User: The target is a PIN domain-containing protein from the Stenosarchaea group: MYADVDFWVALLKDDDWLAERAEQYLETHDGDLEVSLVTFVELFLIEERYGFDREQATLAILELAETTVDTDIVFQASEYIDDGLNTFDAFHAALAGDAILSSDQAFDGIAIERVALEE

The starting nanobody is: EVQLVESGGGLVQPGGSLRLSCAASGFRLSHYVMSWVRQAPGKGLEWIGRINLLININYNPSLESLVTISRDNSKNTLYLQMNSLRAEDTATYYCARGRILGLRDSFKLDYWGQGTTVTVSS

Here is the predicted structure of the unmutated complex.
Amino acid sequence: MYADVDFWVALLKDDDWLAERAEQYLETHDGDLEVSLVTFVELFLIEERYGFDREQATLAILELAETTVDTDIVFQASEYIDDGLNTFDAFHAALAGDAILSSDQAFDGIAIERVALEE
Amino acid sequence: EVQLVESGGGLVQPGGSLRLSCAASGFRLSHYVMSWVRQAPGKGLEWIGRINLLININYNPSLESLVTISRDNSKNTLYLQMNSLRAEDTATYYCARGRILGLRDSFKLDYWGQGTTVTVSS
Repeated sequence: MYADVDFWVALLKDDDWLAERAEQYLETHDGDLEVSLVTFVELFLIEERYGFDREQATLAILELAETTVDTDIVFQASEYIDDGLNTFDAFHAALAGDAILSSDQAFDGIAIERVALEE
Repeated sequence: EVQLVESGGGLVQPGGSLRLSCAASGFRLSHYVMSWVRQAPGKGLEWIGRINLLININYNPSLESLVTISRDNSKNTLYLQMNSLRAEDTATYYCARGRILGLRDSFKLDYWGQGTTVTVSS
């Protein structure tokens, strides 16, 4: 069963009105949950709003759910966010690997080769 | 149905050691933030420590050198190892269940065991 981000938000917040239902589903459908890269993109976008620890939330979700996502991409994006990139740029850089074709100079501030599109 | 059953309490001499167990049923103990809490006679609750699904353990700093929290997922059981016991460690010891995933400042505990009594006496 693919779990949307609001399922994970229900587990992360103490006061979420769906918390008990999300917990019950997890207990009765162990090993049935699936997530994707989009799950982590959405979670990282709302981290500051809900005040959760990005790395701990990621590790916990990977313990509870199945995914085909390369988890190195998720952790690398988290590091790029710590380095000052916004969430979308961080995931783009993590997916790009060694080099990225872009006119966005934000990539010059991290350990990636920016191939200047503007030149 | 969620149940927590503590065991392993009893009479122990000062300086002794004791391991308490908390058997969980109705849920997978390894998915939750689990806590040990104690209450000495006539006193309030004192938290001892907690363990989360990632095996991150936090202790009450005043007890950290005396206690060790662990779990056995195959037995769905939480443990509290206590060493160098003193008369002031006489209390009822509870295990309690928190949330699966929690915000870093959340300490809500929603299910409690009946407790097991430890008496430290000559």

Where is the site?

Advisor: It is mostly helical. Target L11, L12, L26, L59, A60 and L64 offer hydrophobic surface, while E23, E27 and D30 form an acidic stretch. Numbering is sequential along each chain, not by an antibody scheme. All structures and binding effects here come from prediction, not from laboratory measurement.

User: In CDR1, R28 forms a salt bridge with target D30 and a backbone hydrogen bond to E27. What does R28Y do?

Advisor: Predicted binding is improved, and this becomes the running best. Tyrosine keeps the backbone bond but loses the salt bridge. Among other shifts, binder R104 pairs with target E47, so the benefit may be indirect.

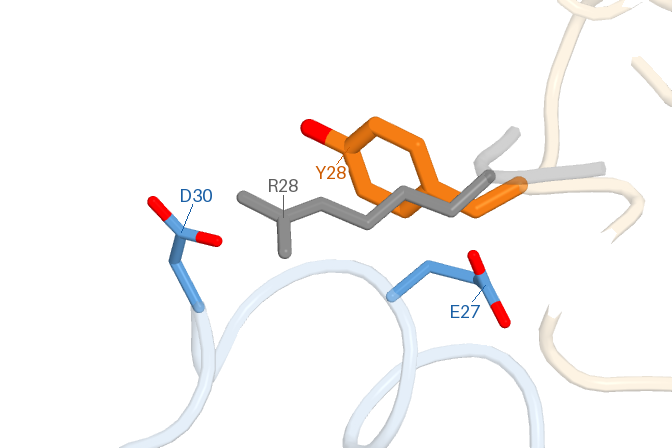
R28Y beside target E27 and D30, with the old side chain gray, the new one orange and target residues blue. Throughout, dashed lines are the polar contacts of just the one model drawn; the description keeps to bonds found in a majority of the models.

User: L101 in CDR3 rests against target L12, Q56 and A57. How about L101F?

Advisor: It is expected to be a much weaker binder, so leucine stays. The variant cannot be placed reliably; perhaps the ring is too bulky here.

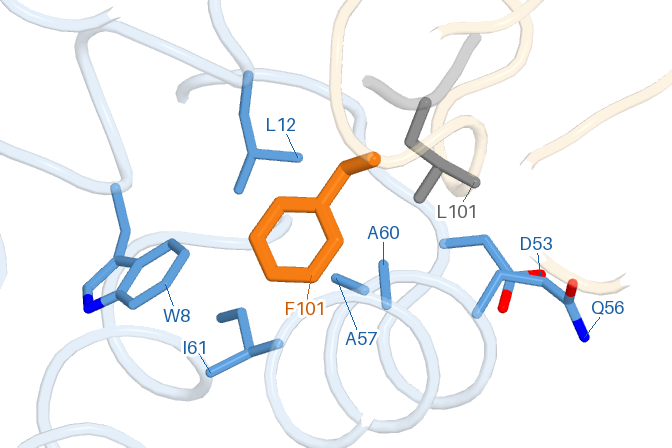
L101F laid onto the earlier design's pose, near target L12, Q56 and A57.

User: Its neighbor I100 touches target L11 and L12. What happens with I100A?

Advisor: Predicted binding improves, and the mutation is kept. A100 contacts target E23 and hydrogen-bonds to it through the backbone, while binder L101 reaches target L11. A smaller side chain may let the loop settle closer.

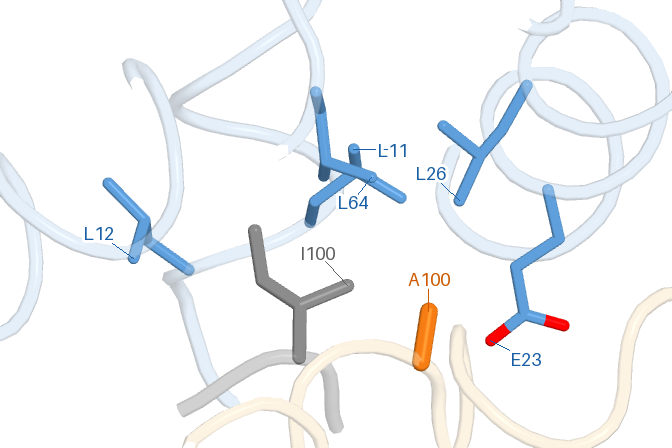
I100A with target L11, L12 and E23.

User: L103 in CDR3 now lies against target Q56. And L103M?

Advisor: Predicted binding is greatly reduced, and no dependable arrangement emerges. Flexible methionine may fit less snugly than branched leucine.

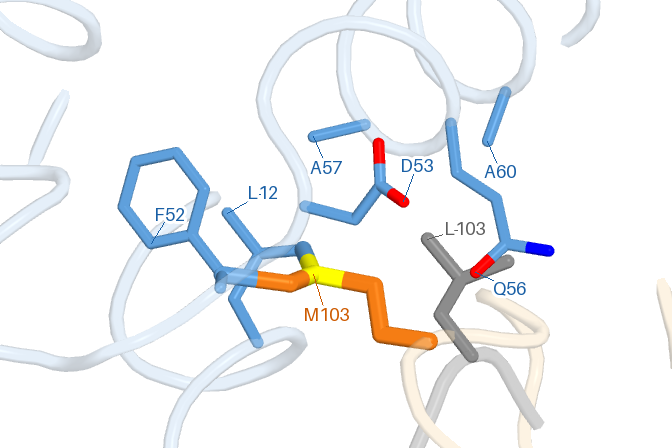
L103M with target F52, Q56 and A57.

User: In CDR2, L54 contacts target Q56 and L59. How does L54F fare?

Advisor: A far weaker binder is expected. Its position on the target is uncertain, so crowding by the rigid ring is only a guess.

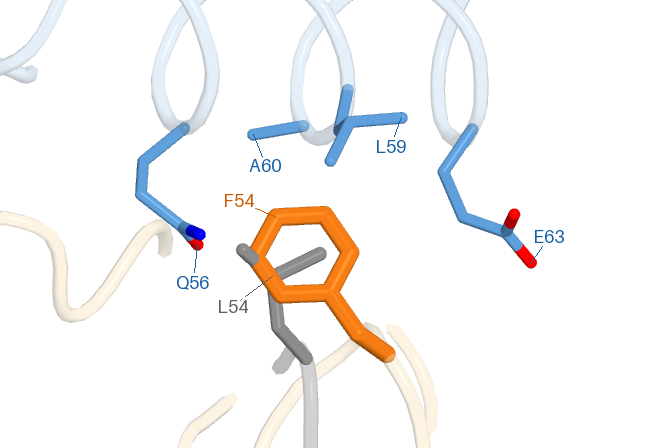
L54F with target Q56 and L59.

User: Y32 in CDR1 touches target E23 and E27, hydrogen-bonding to the latter. What about Y32R?

Advisor: Predicted binding is reduced. Arginine forms salt bridges with both glutamates, but binder Y28 and H31 lose their hydrogen bonds to target E27. That disruption may outweigh the added charge pairing.

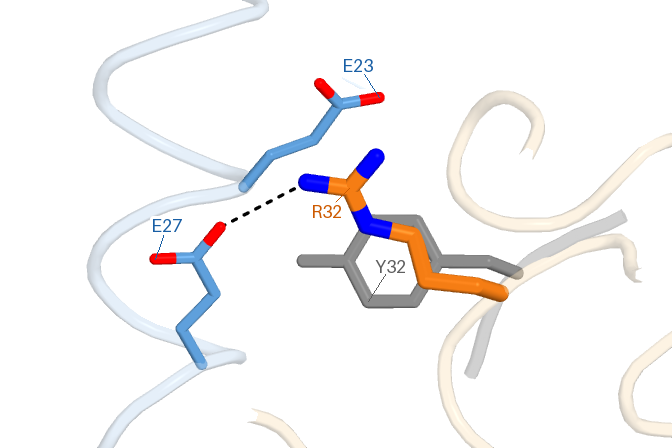
Y32R with target E23 and E27.

User: Binder Y32 still meets those glutamates, and L53 in CDR2 sits against target A60, E63 and L64. What does Y32H/L53E give?

Advisor: Predicted binding drops sharply, with no trustworthy model of the complex. Glutamate plausibly suits neither the hydrophobic patch nor target E63's negative charge, but this trial cannot separate the mutations.

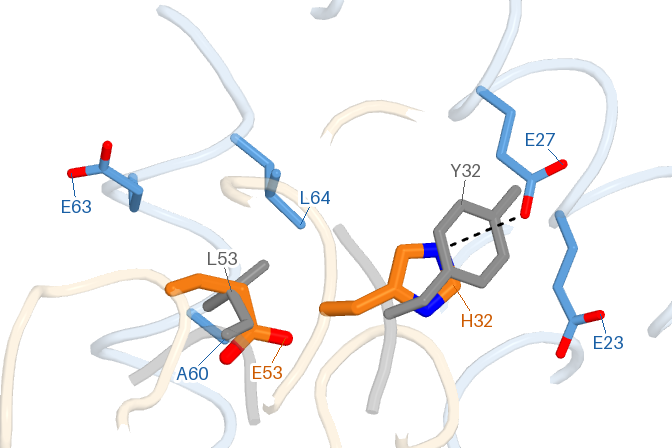
Y32H/L53E with target E23, E27, A60, E63 and L64.

User: H31 in CDR1 touches target L26, D30 and L64 and hydrogen-bonds to E27 and D30. What follows from H31N?

Advisor: The variant is expected to be a much weaker binder. Asparagine retains only the contact with target L26, suggesting that histidine's ring is what spans the hydrophobic and acidic surfaces.

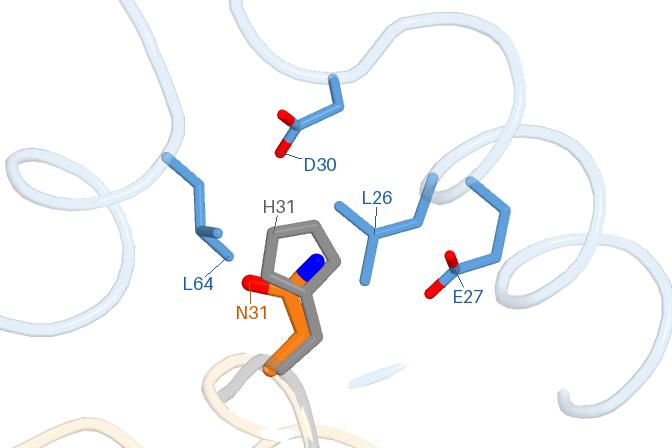
H31N with target L26, E27, D30 and L64.

User: The running best remains R28Y/I100A. Its Y28 touches target D30 and has the backbone bond to E27. What about Y28N?

Advisor: This is expected to be a stronger binder, and N28 carries forward. The backbone bond persists and a hydrogen bond to target D30 appears, which may account for the gain.

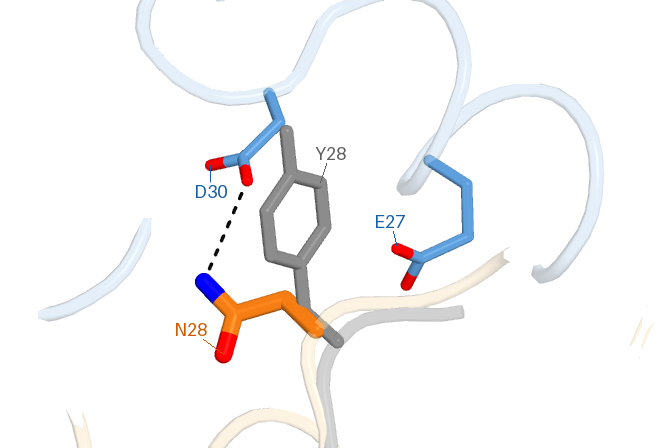
Y28N with target E27 and D30.

User: In CDR3, L103 contacts target Q56, and S106 hydrogen-bonds to target D14. How does L103W/S106H compare?

Advisor: Predicted binding is much reduced, and the nanobody has no clear placement. Both side chains grow, so either might crowd the loop.

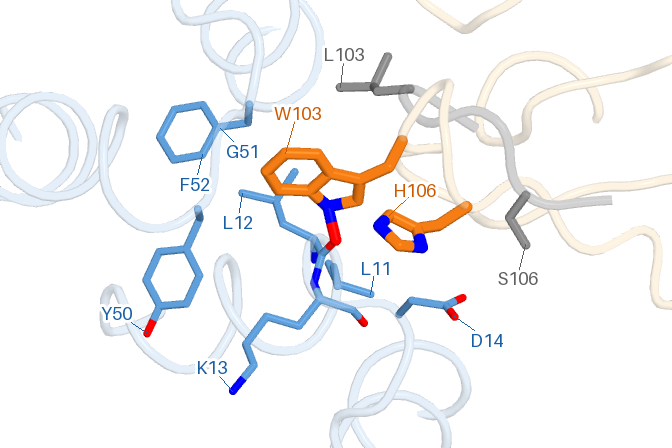
L103W/S106H with target L12, D14 and F52.

User: Neither V33 in CDR1 nor K108 in CDR3 touches the target consistently. What does V33A/K108R do?

Advisor: Predicted binding is improved, and both join the running best. Neither new residue makes a lasting contact, so the contacts do not explain the gain or show which mutation matters.

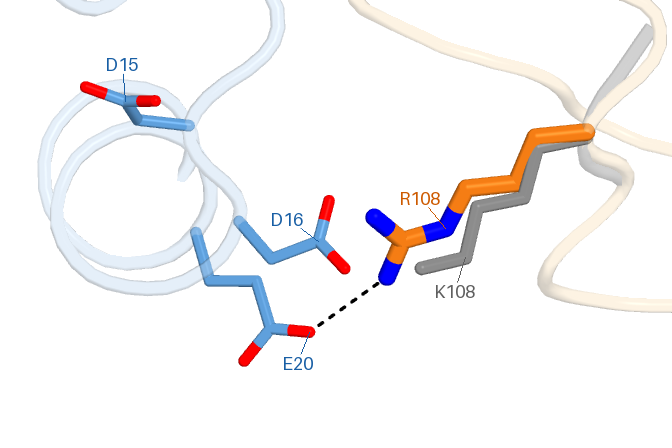
K108R with target D15, D16 and E20.

User: R97 in CDR3 now has a salt bridge to target E23. And R97Y?

Advisor: A much weaker binder is expected. No reliable complex is available to inspect, but losing a positive charge beside the acidic stretch is a likely cause.

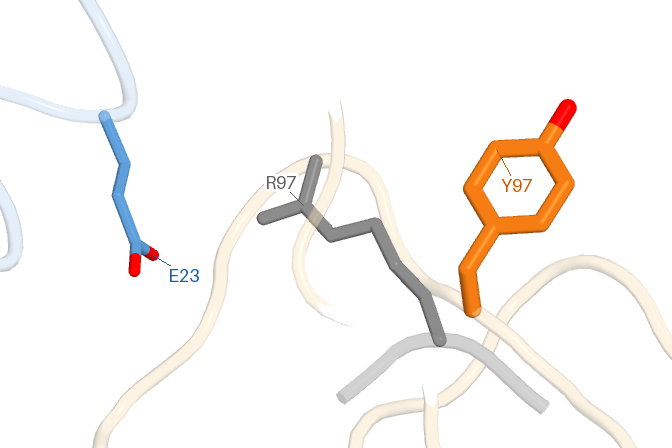
R97Y with target E23.

User: Binder L53 touches target A60, E63 and L64, while binder A100 contacts target E23 and bonds to it through the backbone. What about L53I/A100V?

Advisor: Predicted binding falls steeply. I53 keeps only target L64, V100 trades target E23 for L11, and binder R99 loses its salt bridge to target E23. Branching near the backbone may fit poorly at either position; at 100, that would agree with alanine outperforming isoleucine.

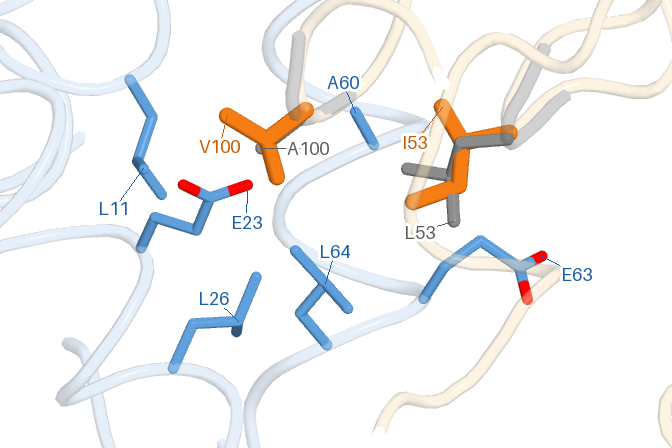
L53I/A100V with target L11, E23, A60, E63 and L64.

User: In CDR3, L103 meets target Q56, and R104 hydrogen-bonds to the backbone of target L12 and Y50. What happens with L103K/R104Y?

Advisor: It is expected to be a far weaker binder. Those contacts vanish as K103 moves to target D14 and Y104 to target D53. CDR2 also loses contacts, suggesting a wider shift that either mutation could cause.

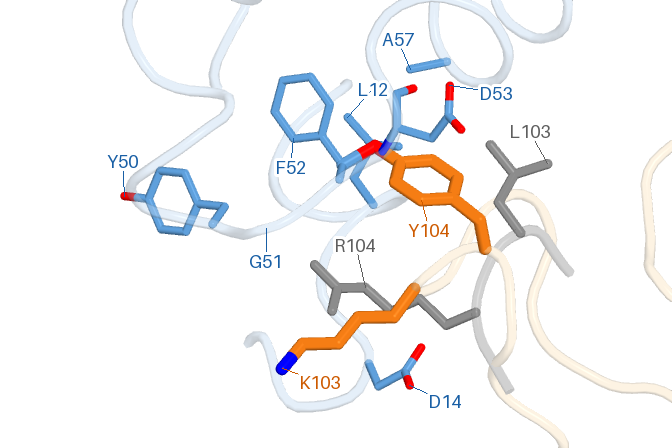
L103K/R104Y with target L12, D14, Y50 and D53.

User: Binder N28 hydrogen-bonds to target D30 and, through its backbone, to E27. What does the reversion N28R do?

Advisor: Predicted binding is essentially unchanged, so N28 stays. The salt bridge to target D30 returns, but binder H31 loses its hydrogen bond there, possibly an even trade. Since leaving arginine helped earlier, the preference here may depend on the surrounding sequence.

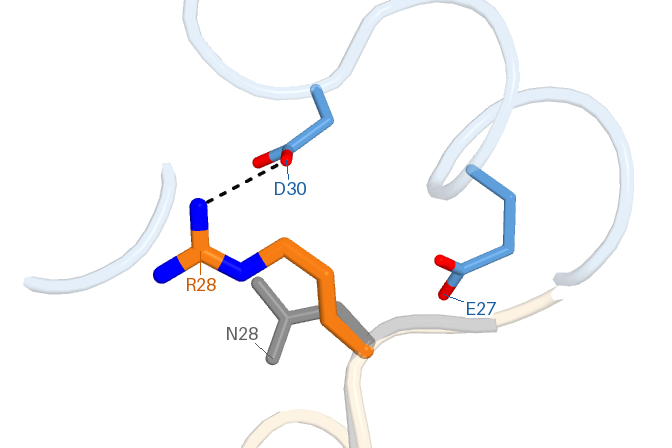
N28R with target E27 and D30.

User: Which design is best overall?

Advisor: R28N/V33A/I100A/K108R, which has a confidently modelled interface and is expected to be a much stronger binder than the start: EVQLVESGGGLVQPGGSLRLSCAASGFNLSHYAMSWVRQAPGKGLEWIGRINLLININYNPSLESLVTISRDNSKNTLYLQMNSLRAEDTATYYCARGRALGLRDSFRLDYWGQGTTVTVSS

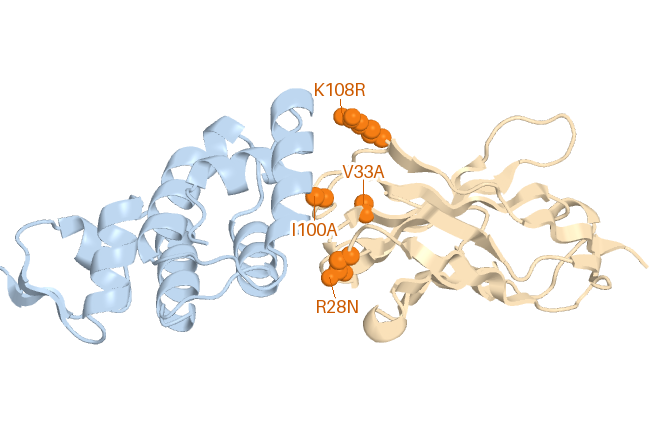
The final complex, with the target pale blue, the binder pale orange and side chains that differ from the start as orange spheres.

User: What does this target want from a binder?

Advisor: Along the target's acidic stretch, the predictions favor binder H31 and Y32, whose rings combine packing with hydrogen bonds, and R97 and R99 paired with target E23. Binder position 100 does best small, with its backbone reaching that same glutamate. Position 28 is more tolerant, keeping its backbone bond to target E27 with every residue tried.

Against target L11, L12 and the helix from Q56 to L64, they favor leucines at binder 53, 54, 101 and 103, with R104 bonding to the target backbone nearby. The evidence for 53 and 104 comes only from paired mutations, and that for R99 only from contacts.

The predictions argue against aromatic or charged replacements for those leucines, even against methionine at 103, and against adding salt bridges at the expense of CDR1's hydrogen bonds.